Q: Let's start with the target, HPr, the phosphocarrier protein of a bacterial sugar-uptake system, here from Halanaerobium and possibly one domain of a longer chain. The binder is a nanobody.
Target sequence: MINAFYISEDKNNYPFQTNQEEMKGGKNLKSCLIELKNKTGLHARPASQFVSEAKNYESEVEIGKDNRSVNAKSIMGLMTLEASYGDKIKLIVNGNDEDKALKELAELVKSFE
Starting nanobody: QVQLVETGGGLVQAGGSLRLSCAASGSTSSVKTMGWFRQAPGKEREFVATIVRRGGNTYYADSVKGRFTISRDNGKNMVYLQMHSLKPEDTAIYYCAASTHLFSLSVDQYAYWGQGTQVTVSS

In silico complex, binder last:
């Protein structure tokens, strides 16, 4: 559960903004929430497999848990997240191929046994 | 290294507005996220707002949502905090900060910090 922040824009509470400040946050990061259903979560072979696949995309790829995210193209970074069975993680992508990266990497995570 | 310089602080009456600016310079290519934190007297430094440089996604603390807007200048290493409907409890030193992570609301994930600019809201 997100405790101290919101991860989406709230259009109903629009600040006192003028017409052309779309730079302030006009779109959300491409992301999805995935519950880890495999025994080892994102440790050992699943972690190395995810990092290897993530490196095939131009987009930045991060995995979030709680109020933090880590670089998911780094095995050391990913391991520090300590994402285990039953954890809900946020797959976050940002780049030119972000749609494909999100789709394929989310499928990979869901495929772990 | 990344250097961050805040400007725009000052004294303002309750209900008023201020716009803070933060200029980033140096080796900024690794910076993915910039944000604003604040520290009131006797309190811990707290998250205010953050913006992802590519794509511009934003996040706000509950206490400022609907009143503050974080934004950036296209093609520039400038980040702004537009503050409206200011309250005495908004009085604090406001810090610009930069992170190499796409998503961070935690002080410890921000590697670079400005000197701070004082915002004082009188009743």
């Amino acid at each position: 559960m997100i405790n101290a922040f919101y991860i989406s824009e709230d259009k109903n509470n629009y600040p006192f903004q003028t017409n052309q400040e779309e730079m302030k946050g006009g779109k959300n990061l491409k992301s999805c929430l995935i519950e880890l259903k495999n025994k080892t979560g994102l440790h050992a072979r699943p972690a190395s497999q995810f990092v290897s696949e993530a490196k095939n995309y131009e987009s930045e790829v991060e995995i979030g848990k709680d109020n933090r995210s880590v670089n998911a193209k780094s095995i050391m970074g990913l391991m520090t997240l300590e994402a285990s069975y039953g954890d809900k993680i946020k797959l976050i992508v940002n780049g030119n191929d972000e749609d494909k990266a999100l789709k394929e990497l989310a499928e990979l995570v869901k495929s772990f046994e | 290294q990344v250097q961050l310089v805040e400007t725009g602080g000052g004294l303002v009456q309750a209900g008023g507005s201020l716009r803070l600016s933060c200029a980033a310079s140096g080796s900024t290519s690794s910076v993915k996220t910039m944000g604003w934190f604040r520290q009131a007297p006797g309190k811990e430094r707290e998250f205010v707002a953050t913006i992802v440089r590519r794509g511009g996604n934003t996040y706000y603390a509950d206490s400022v949502k609907g009143r503050f807007t974080i934004s950036r200048d296209n093609g520039k290493n400038m980040v702004y905090l537009q503050m409206h409907s200011l309250k005495p409890e908004d009085t604090a030193i406001y810090y610009c900060a930069a992170s190499t992570h796409l998503f961070s609301l935690s002080v410890d994930q921000y590697a670079y910090w400005g000197q701070g600019t004082q915002v004082t809201v009188s009743s």
What part of the target matters, and where does the evidence come from?

A: The site combines a loop around Gly26, Lys27, Asn28 and Leu29, with Lys24 in the helix beside it, a second loop at Asp66 and Asn67, and strand residues including Glu60, Glu62, Arg68, Ser69, Val70, Lys90, Ile92 and Asn94. It therefore offers both charges, exposed backbone and a few greasy side chains. The structures are computed models, and each verdict on binding is read from a score calculated on a modelled interface, not from an experiment. Numbering runs straight along each chain, so it differs from the usual antibody schemes.

Q: The first mutant changes the nanobody's second binding loop, CDR2: arginine 54 to phenylalanine. How does it fare?

A: It is expected to reduce affinity, so Arg54 stays. Neither version has a dependable modelled placement on the target, so contacts cannot explain the result. The swap does remove a positive charge, which may matter.

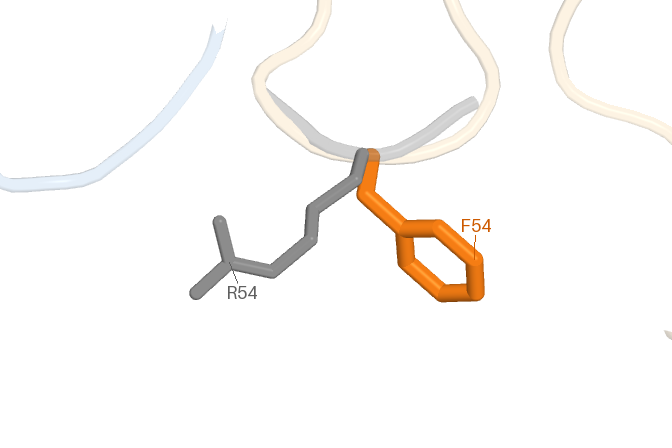
Binder arginine 54 (gray) and its phenylalanine replacement (orange), with no target residue (blue) near enough to be drawn. Here and below, any dashes link polar atoms that lie close in one sampled model; some don't hold up in repeat predictions, and the text doesn't count them.

Q: The next mutant is in the long third loop, CDR3: leucine 102 to lysine. What happens?

A: This swap, too, is expected to reduce affinity, and Leu102 is kept. The placement is still uncertain before and after. A plausible inference is that a charged lysine is a poor stand-in for a greasy leucine here.

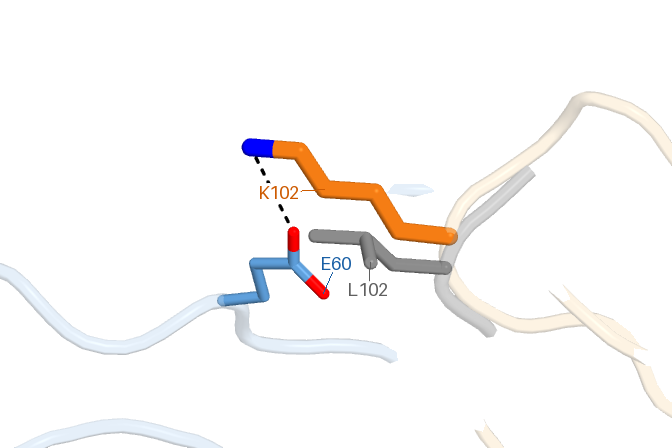
Binder leucine 102 to lysine, shown with target Glu60.

Q: Two positions along CDR3, serine 104 to lysine is tried. Does the added charge help?

A: No; the mutant is expected to reduce affinity, and Ser104 remains. With no reliable pose on either side, the model gives no contact to blame. Lysine is longer and charged where serine is small and neutral, and either difference could count.

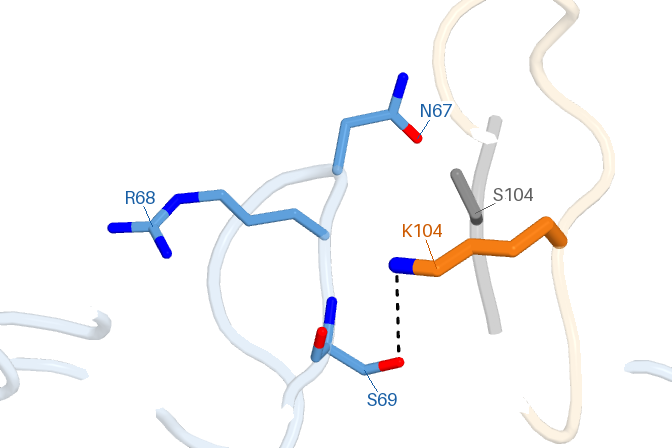
Binder serine 104 to lysine, shown with target Asn67, Arg68 and Ser69.

Q: Back in CDR2, arginine 54 gets a second swap, this time to histidine. Is that any different from phenylalanine?

A: Not in direction: it is expected to reduce affinity, and the arginine stays again. Histidine usually carries much less positive charge than arginine, so both results fit a preference for that charge, but without a trustworthy pose this is only a guess.

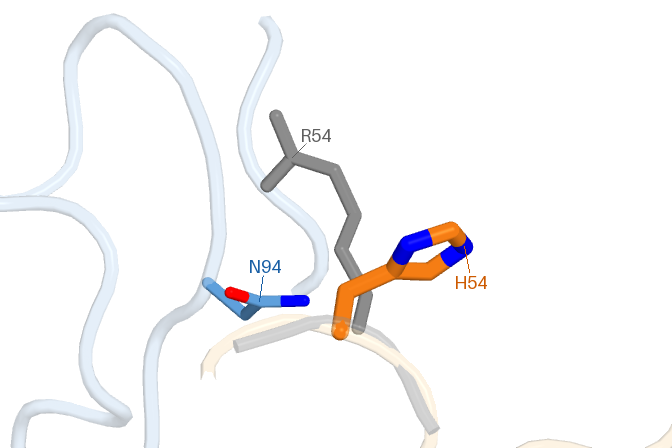
Binder arginine 54 to histidine, shown with target Asn94.

Q: Now CDR3 again, just before Leu102: histidine 101 to leucine. What does the prediction say?

A: The swap is expected to enhance affinity strongly, and it is carried forward. His101 has no dependable contacts to describe, whereas Leu101 settles against the target's Glu62, Ser69 and Val70. Leucine's nonpolar side chain probably suits Val70 better than histidine's polar ring does.

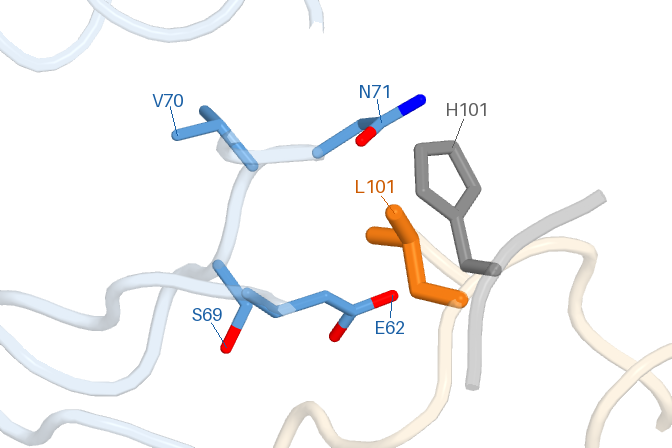
Binder histidine 101 to leucine, shown with target Glu62, Ser69, Val70 and Asn71.

Q: With Leu101 in place, the next mutant changes leucine 105, also in CDR3, to phenylalanine. Both are greasy, so does it matter?

A: It does: affinity is expected to fall, and Leu105 is retained. In the best design so far, Leu105 lies against the target's Asn67 and shares a backbone-to-backbone hydrogen bond with it. Phe105 keeps no steady contact, and the pose moves. Elsewhere, binder Arg19 loses a salt bridge with target Glu22, and Tyr80 no longer rests on that residue. The larger aromatic ring may simply not fit where leucine does.

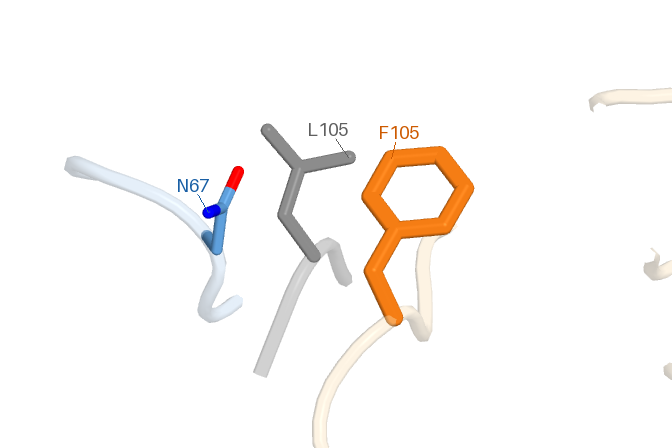
Binder leucine 105 to phenylalanine, shown with target Asn67.

Q: Moving to CDR2, glycine 56 becomes arginine. The nearby target loop contains a lysine, so how does that play out?

A: The mutant is expected to enhance affinity, and Arg56 joins the best design so far. Gly56 only grazes the target's Gly26, while Arg56 forms a backbone-to-backbone hydrogen bond with Lys27. As the pose shifts, binder Ile51 reaches Met23, Asn57 bonds to the backbone of Leu29, and Arg72 bonds to the backbone of Gly25. There are costs: Arg54 gives up a salt bridge with Glu58 and a backbone hydrogen bond to Asn94, and Asn57 leaves Lys27. Since the new bond at 56 uses backbone, the gain more likely reflects the resettled loop than the arginine's charge.

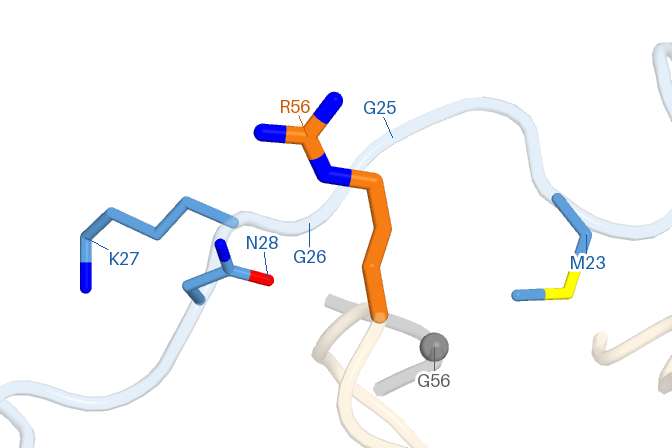
Binder glycine 56 to arginine, shown with target Met23, Gly25, Gly26, Lys27 and Asn28.

Q: Would a different positive residue do there? The next mutant takes arginine 56 to lysine.

A: Affinity is expected to stay about the same, so Arg56 is kept. Lys56 trades the backbone bond with Lys27 for contact with the target's Met23, and Leu101 loses its hold on Val70. The two side chains are both long and positively charged, which may be why they come out level.

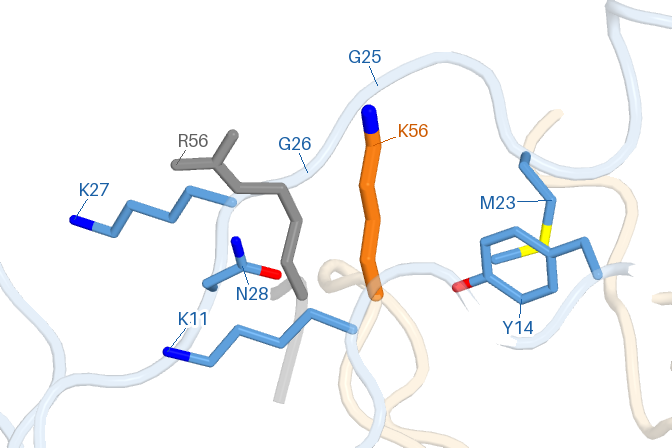
Binder arginine 56 to lysine, shown with target Lys11, Tyr14, Met23, Gly25, Gly26, Lys27 and Asn28.

Q: Next come two CDR3 swaps together: serine 106 to glycine and glutamine 109 to tryptophan. What is the verdict?

A: The pair is expected to reduce affinity severely, and neither swap is kept. Beforehand, Ser106's side chain bonds to the backbone of Asn67, while Gln109 lies on Arg68 and bonds through its side chain to the backbone of Ser69. Afterwards no dependable placement remains. Glycine has no side chain to make such a bond, and tryptophan is far bulkier than glutamine, but this mutant cannot say which swap does the harm.

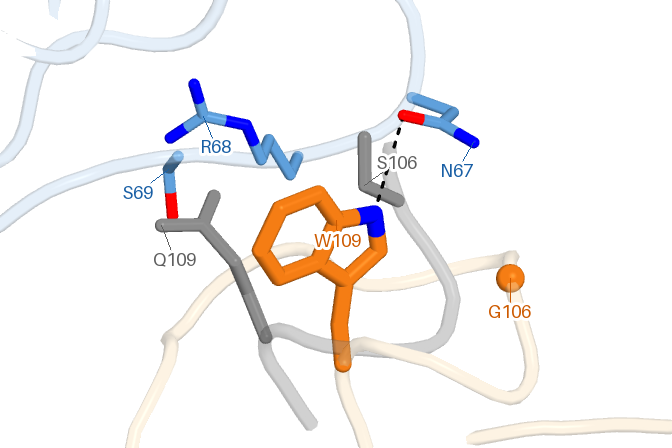
Binder serine 106 to glycine and glutamine 109 to tryptophan, shown with target Asn67, Arg68 and Ser69.

Q: Another pair, now on either side of Arg56 in CDR2: glycine 55 to alanine and asparagine 57 to aspartate. Does it change anything?

A: It is expected to enhance affinity, and both swaps are carried forward. Gly55 lightly brushes Gly26 and Lys27, while Ala55 sits against the target's Leu29. Position 57 keeps the same contacts with either residue: it touches Asn28 and Leu29 and bonds to Leu29's backbone. Arg56 also gains contact with Gly26, though Arg19 and Ser71 lose their links to Glu22, and Ile51 leaves Met23. Alanine's small nonpolar side chain may help beside Leu29, but the two swaps are not separated.

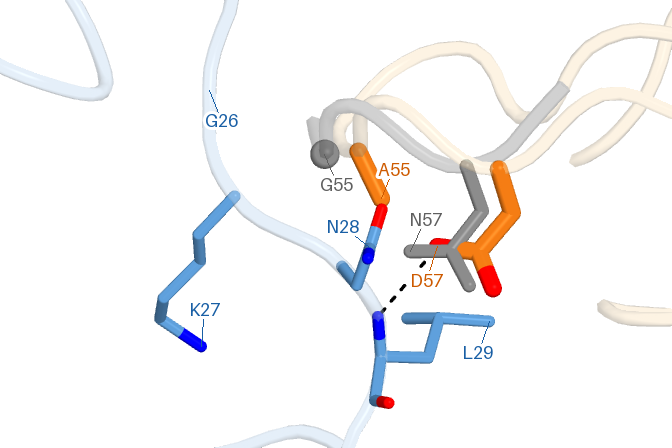
Binder glycine 55 to alanine and asparagine 57 to aspartate, shown with target Gly26, Lys27, Asn28 and Leu29.

Q: In CDR3, threonine 100 to arginine is combined with serine 106 to alanine. How does this mutant compare?

A: Affinity is expected to hold roughly steady, and neither swap is adopted. Position 100 makes only slight contact with Glu62 in both versions. Ser106's bond to the backbone of Asn67 gives way to contact between Ala106 and Arg68, and the pose shifts. The new contact may offset the lost bond.

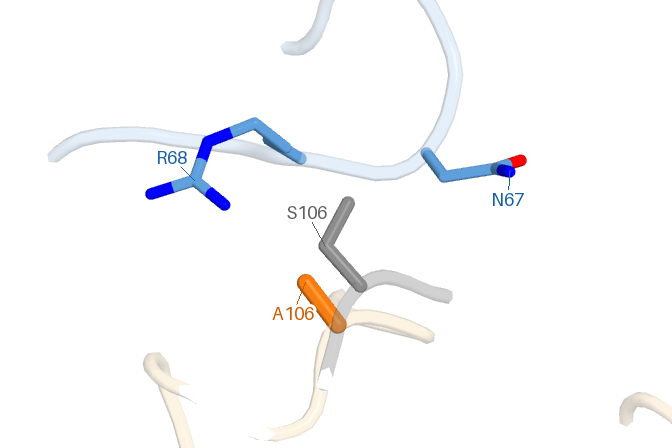
Binder serine 106 to alanine, shown with target Asn67 and Arg68.

Q: What if serine 106 to alanine is made alone?

A: Little change in affinity is expected here either, and Ser106 stays. The same exchange appears: a hydrogen bond to Asn67 for contact with Arg68. That suggests the serine's bond is useful but replaceable.

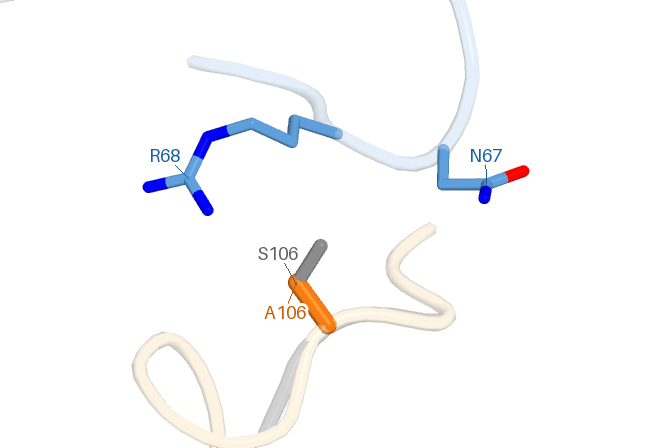
Binder serine 106 to alanine on its own, shown with target Asn67 and Arg68.

Q: And with valine 107 to proline added to serine 106 to alanine?

A: The double mutant is expected to leave affinity much as it was, so it is not taken up. Ala106 again swaps the Asn67 bond for Arg68, and position 107 has no steady target contact as valine or proline. That fits a position that matters little directly.

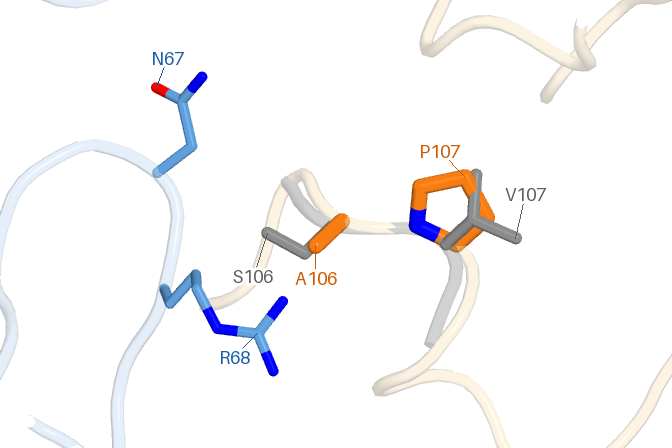
Binder serine 106 to alanine and valine 107 to proline, shown with target Asn67 and Arg68.

Q: One residue further along CDR3, aspartate 108 becomes tyrosine. What follows?

A: A large loss: the swap is expected to reduce affinity sharply, and Asp108 is retained. The aspartate forms a salt bridge with the target's Arg68, whereas Tyr108 finds no steady contact. Phe103 gains a backbone-to-backbone bond with Ser69, but Ser106 loses its bond to Asn67 as the pose moves. Tyrosine normally has no negative charge to offer Arg68, the likeliest reason for the drop.

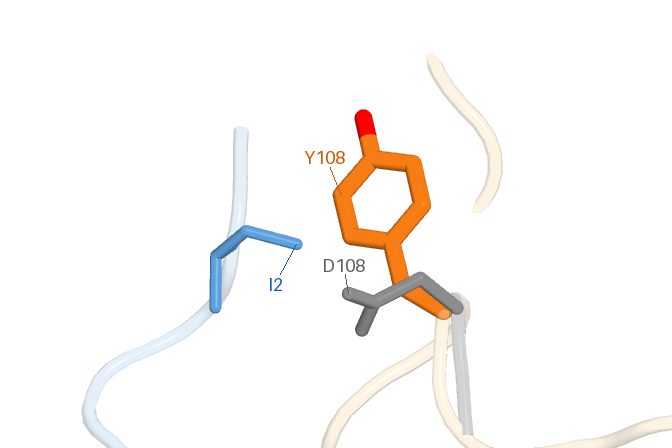
Binder aspartate 108 to tyrosine, shown with target Ile2.

Q: The next mutant spans two loops: aspartate 57 to threonine in CDR2 and leucine 102 to phenylalanine in CDR3. Does it hold up?

A: No, it is expected to reduce affinity markedly, and both original residues stay. Yet the swapped positions keep many contacts. Thr57 still bonds to Leu29's backbone, though it touches Glu9 instead of Asn28. Phe102 keeps Leu102's contacts with Leu29, Glu62 and Ile92 and its backbone bond to Glu62, and adds Glu60 and Asn94. The losses are elsewhere: Lys32 leaves Glu60, and Val52 and Ala55 leave Leu29. The bulkier phenylalanine may disturb its neighbors, but the pair leaves the blame unassigned.

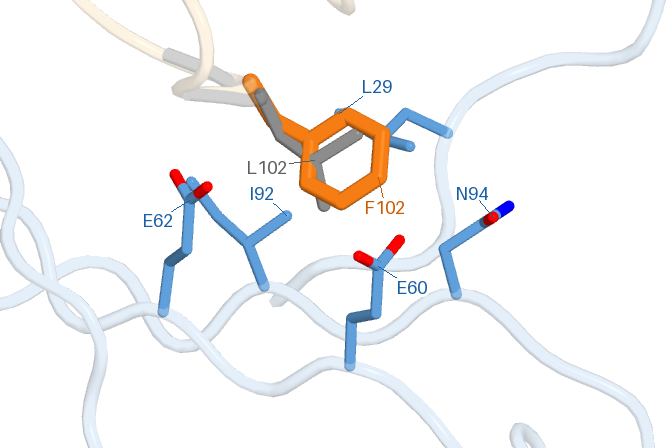
Binder leucine 102 to phenylalanine, shown with target Leu29, Glu60, Glu62, Ile92 and Asn94.

Q: Serine 104 returns, this time changed to threonine. Any effect?

A: Affinity is expected to be essentially unchanged, and serine stays. Ser104 just reaches Asn67; Thr104 just reaches Asn67 and Arg68. The two are similarly small and polar, which fits the tie.

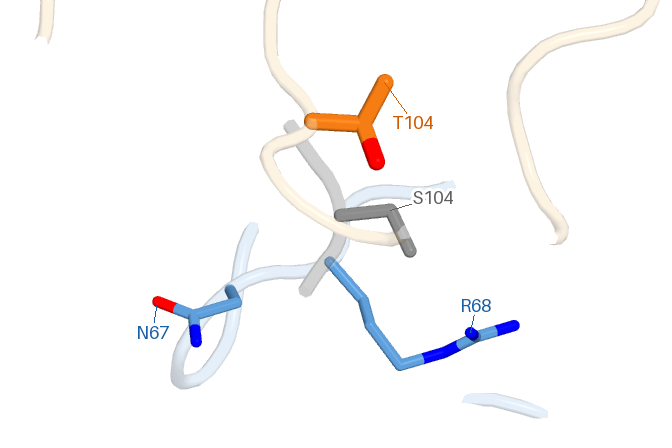
Binder serine 104 to threonine, shown with target Asn67 and Arg68.

Q: Then alanine 55 to isoleucine in CDR2 is paired with serine 104 to tryptophan in CDR3. What is the result?

A: The pair is expected to reduce affinity drastically, and neither swap is kept. Ala55's contact with Leu29 and Ser104's light touch on Asn67 give way to a model with no trustworthy placement. Both swaps add bulk, which may be the trouble, but their effects cannot be told apart.

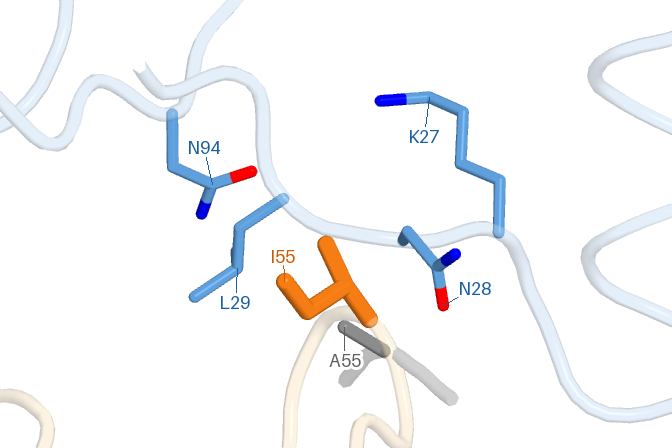
Binder alanine 55 to isoleucine, shown with target Lys27, Asn28, Leu29 and Asn94.

Q: So which design comes out on top?

A: The one carrying leucine 101, alanine 55, arginine 56 and aspartate 57. It is expected to bind far more strongly than the start, and its modelled interface is now a confident one.
Final nanobody: QVQLVETGGGLVQAGGSLRLSCAASGSTSSVKTMGWFRQAPGKEREFVATIVRRARDTYYADSVKGRFTISRDNGKNMVYLQMHSLKPEDTAIYYCAASTLLFSLSVDQYAYWGQGTQVTVSS

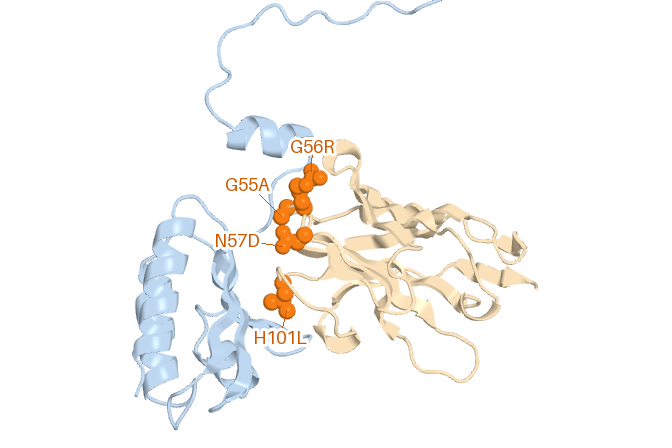
The whole final complex, with the target pale blue, the nanobody pale orange and the side chains that differ from the start as orange spheres.

Q: What, then, does this target want from a binder?

A: The predictions favor a greasy CDR3 patch, with leucine at 101 against Glu62 and Val70 and leucine at 102 against Leu29, Glu62 and Ile92. Lysine at 102 looks unfavorable, though that was judged without a reliable pose; phenylalanine there is untested alone. Leucine also suits 105, beside Asn67, better than phenylalanine. An acid at 108 to pair with Arg68 is the clearest charge requirement.

In CDR2, a long positive residue at 56 is favored, arginine or lysine alike. A small residue at 55, near Leu29, and aspartate at 57, bonding to Leu29's backbone, belong to a favorable pair, so their separate worth is open. Lys32 with Glu60, and Tyr59 with Lys90, add polar links that no swap probes.

Position 104 accepts serine or threonine, and 106 accepts serine or alanine. Best avoided are losing the acid at 108 and, more tentatively, adding bulk at 55, 104 or 109, where the warnings come from paired swaps.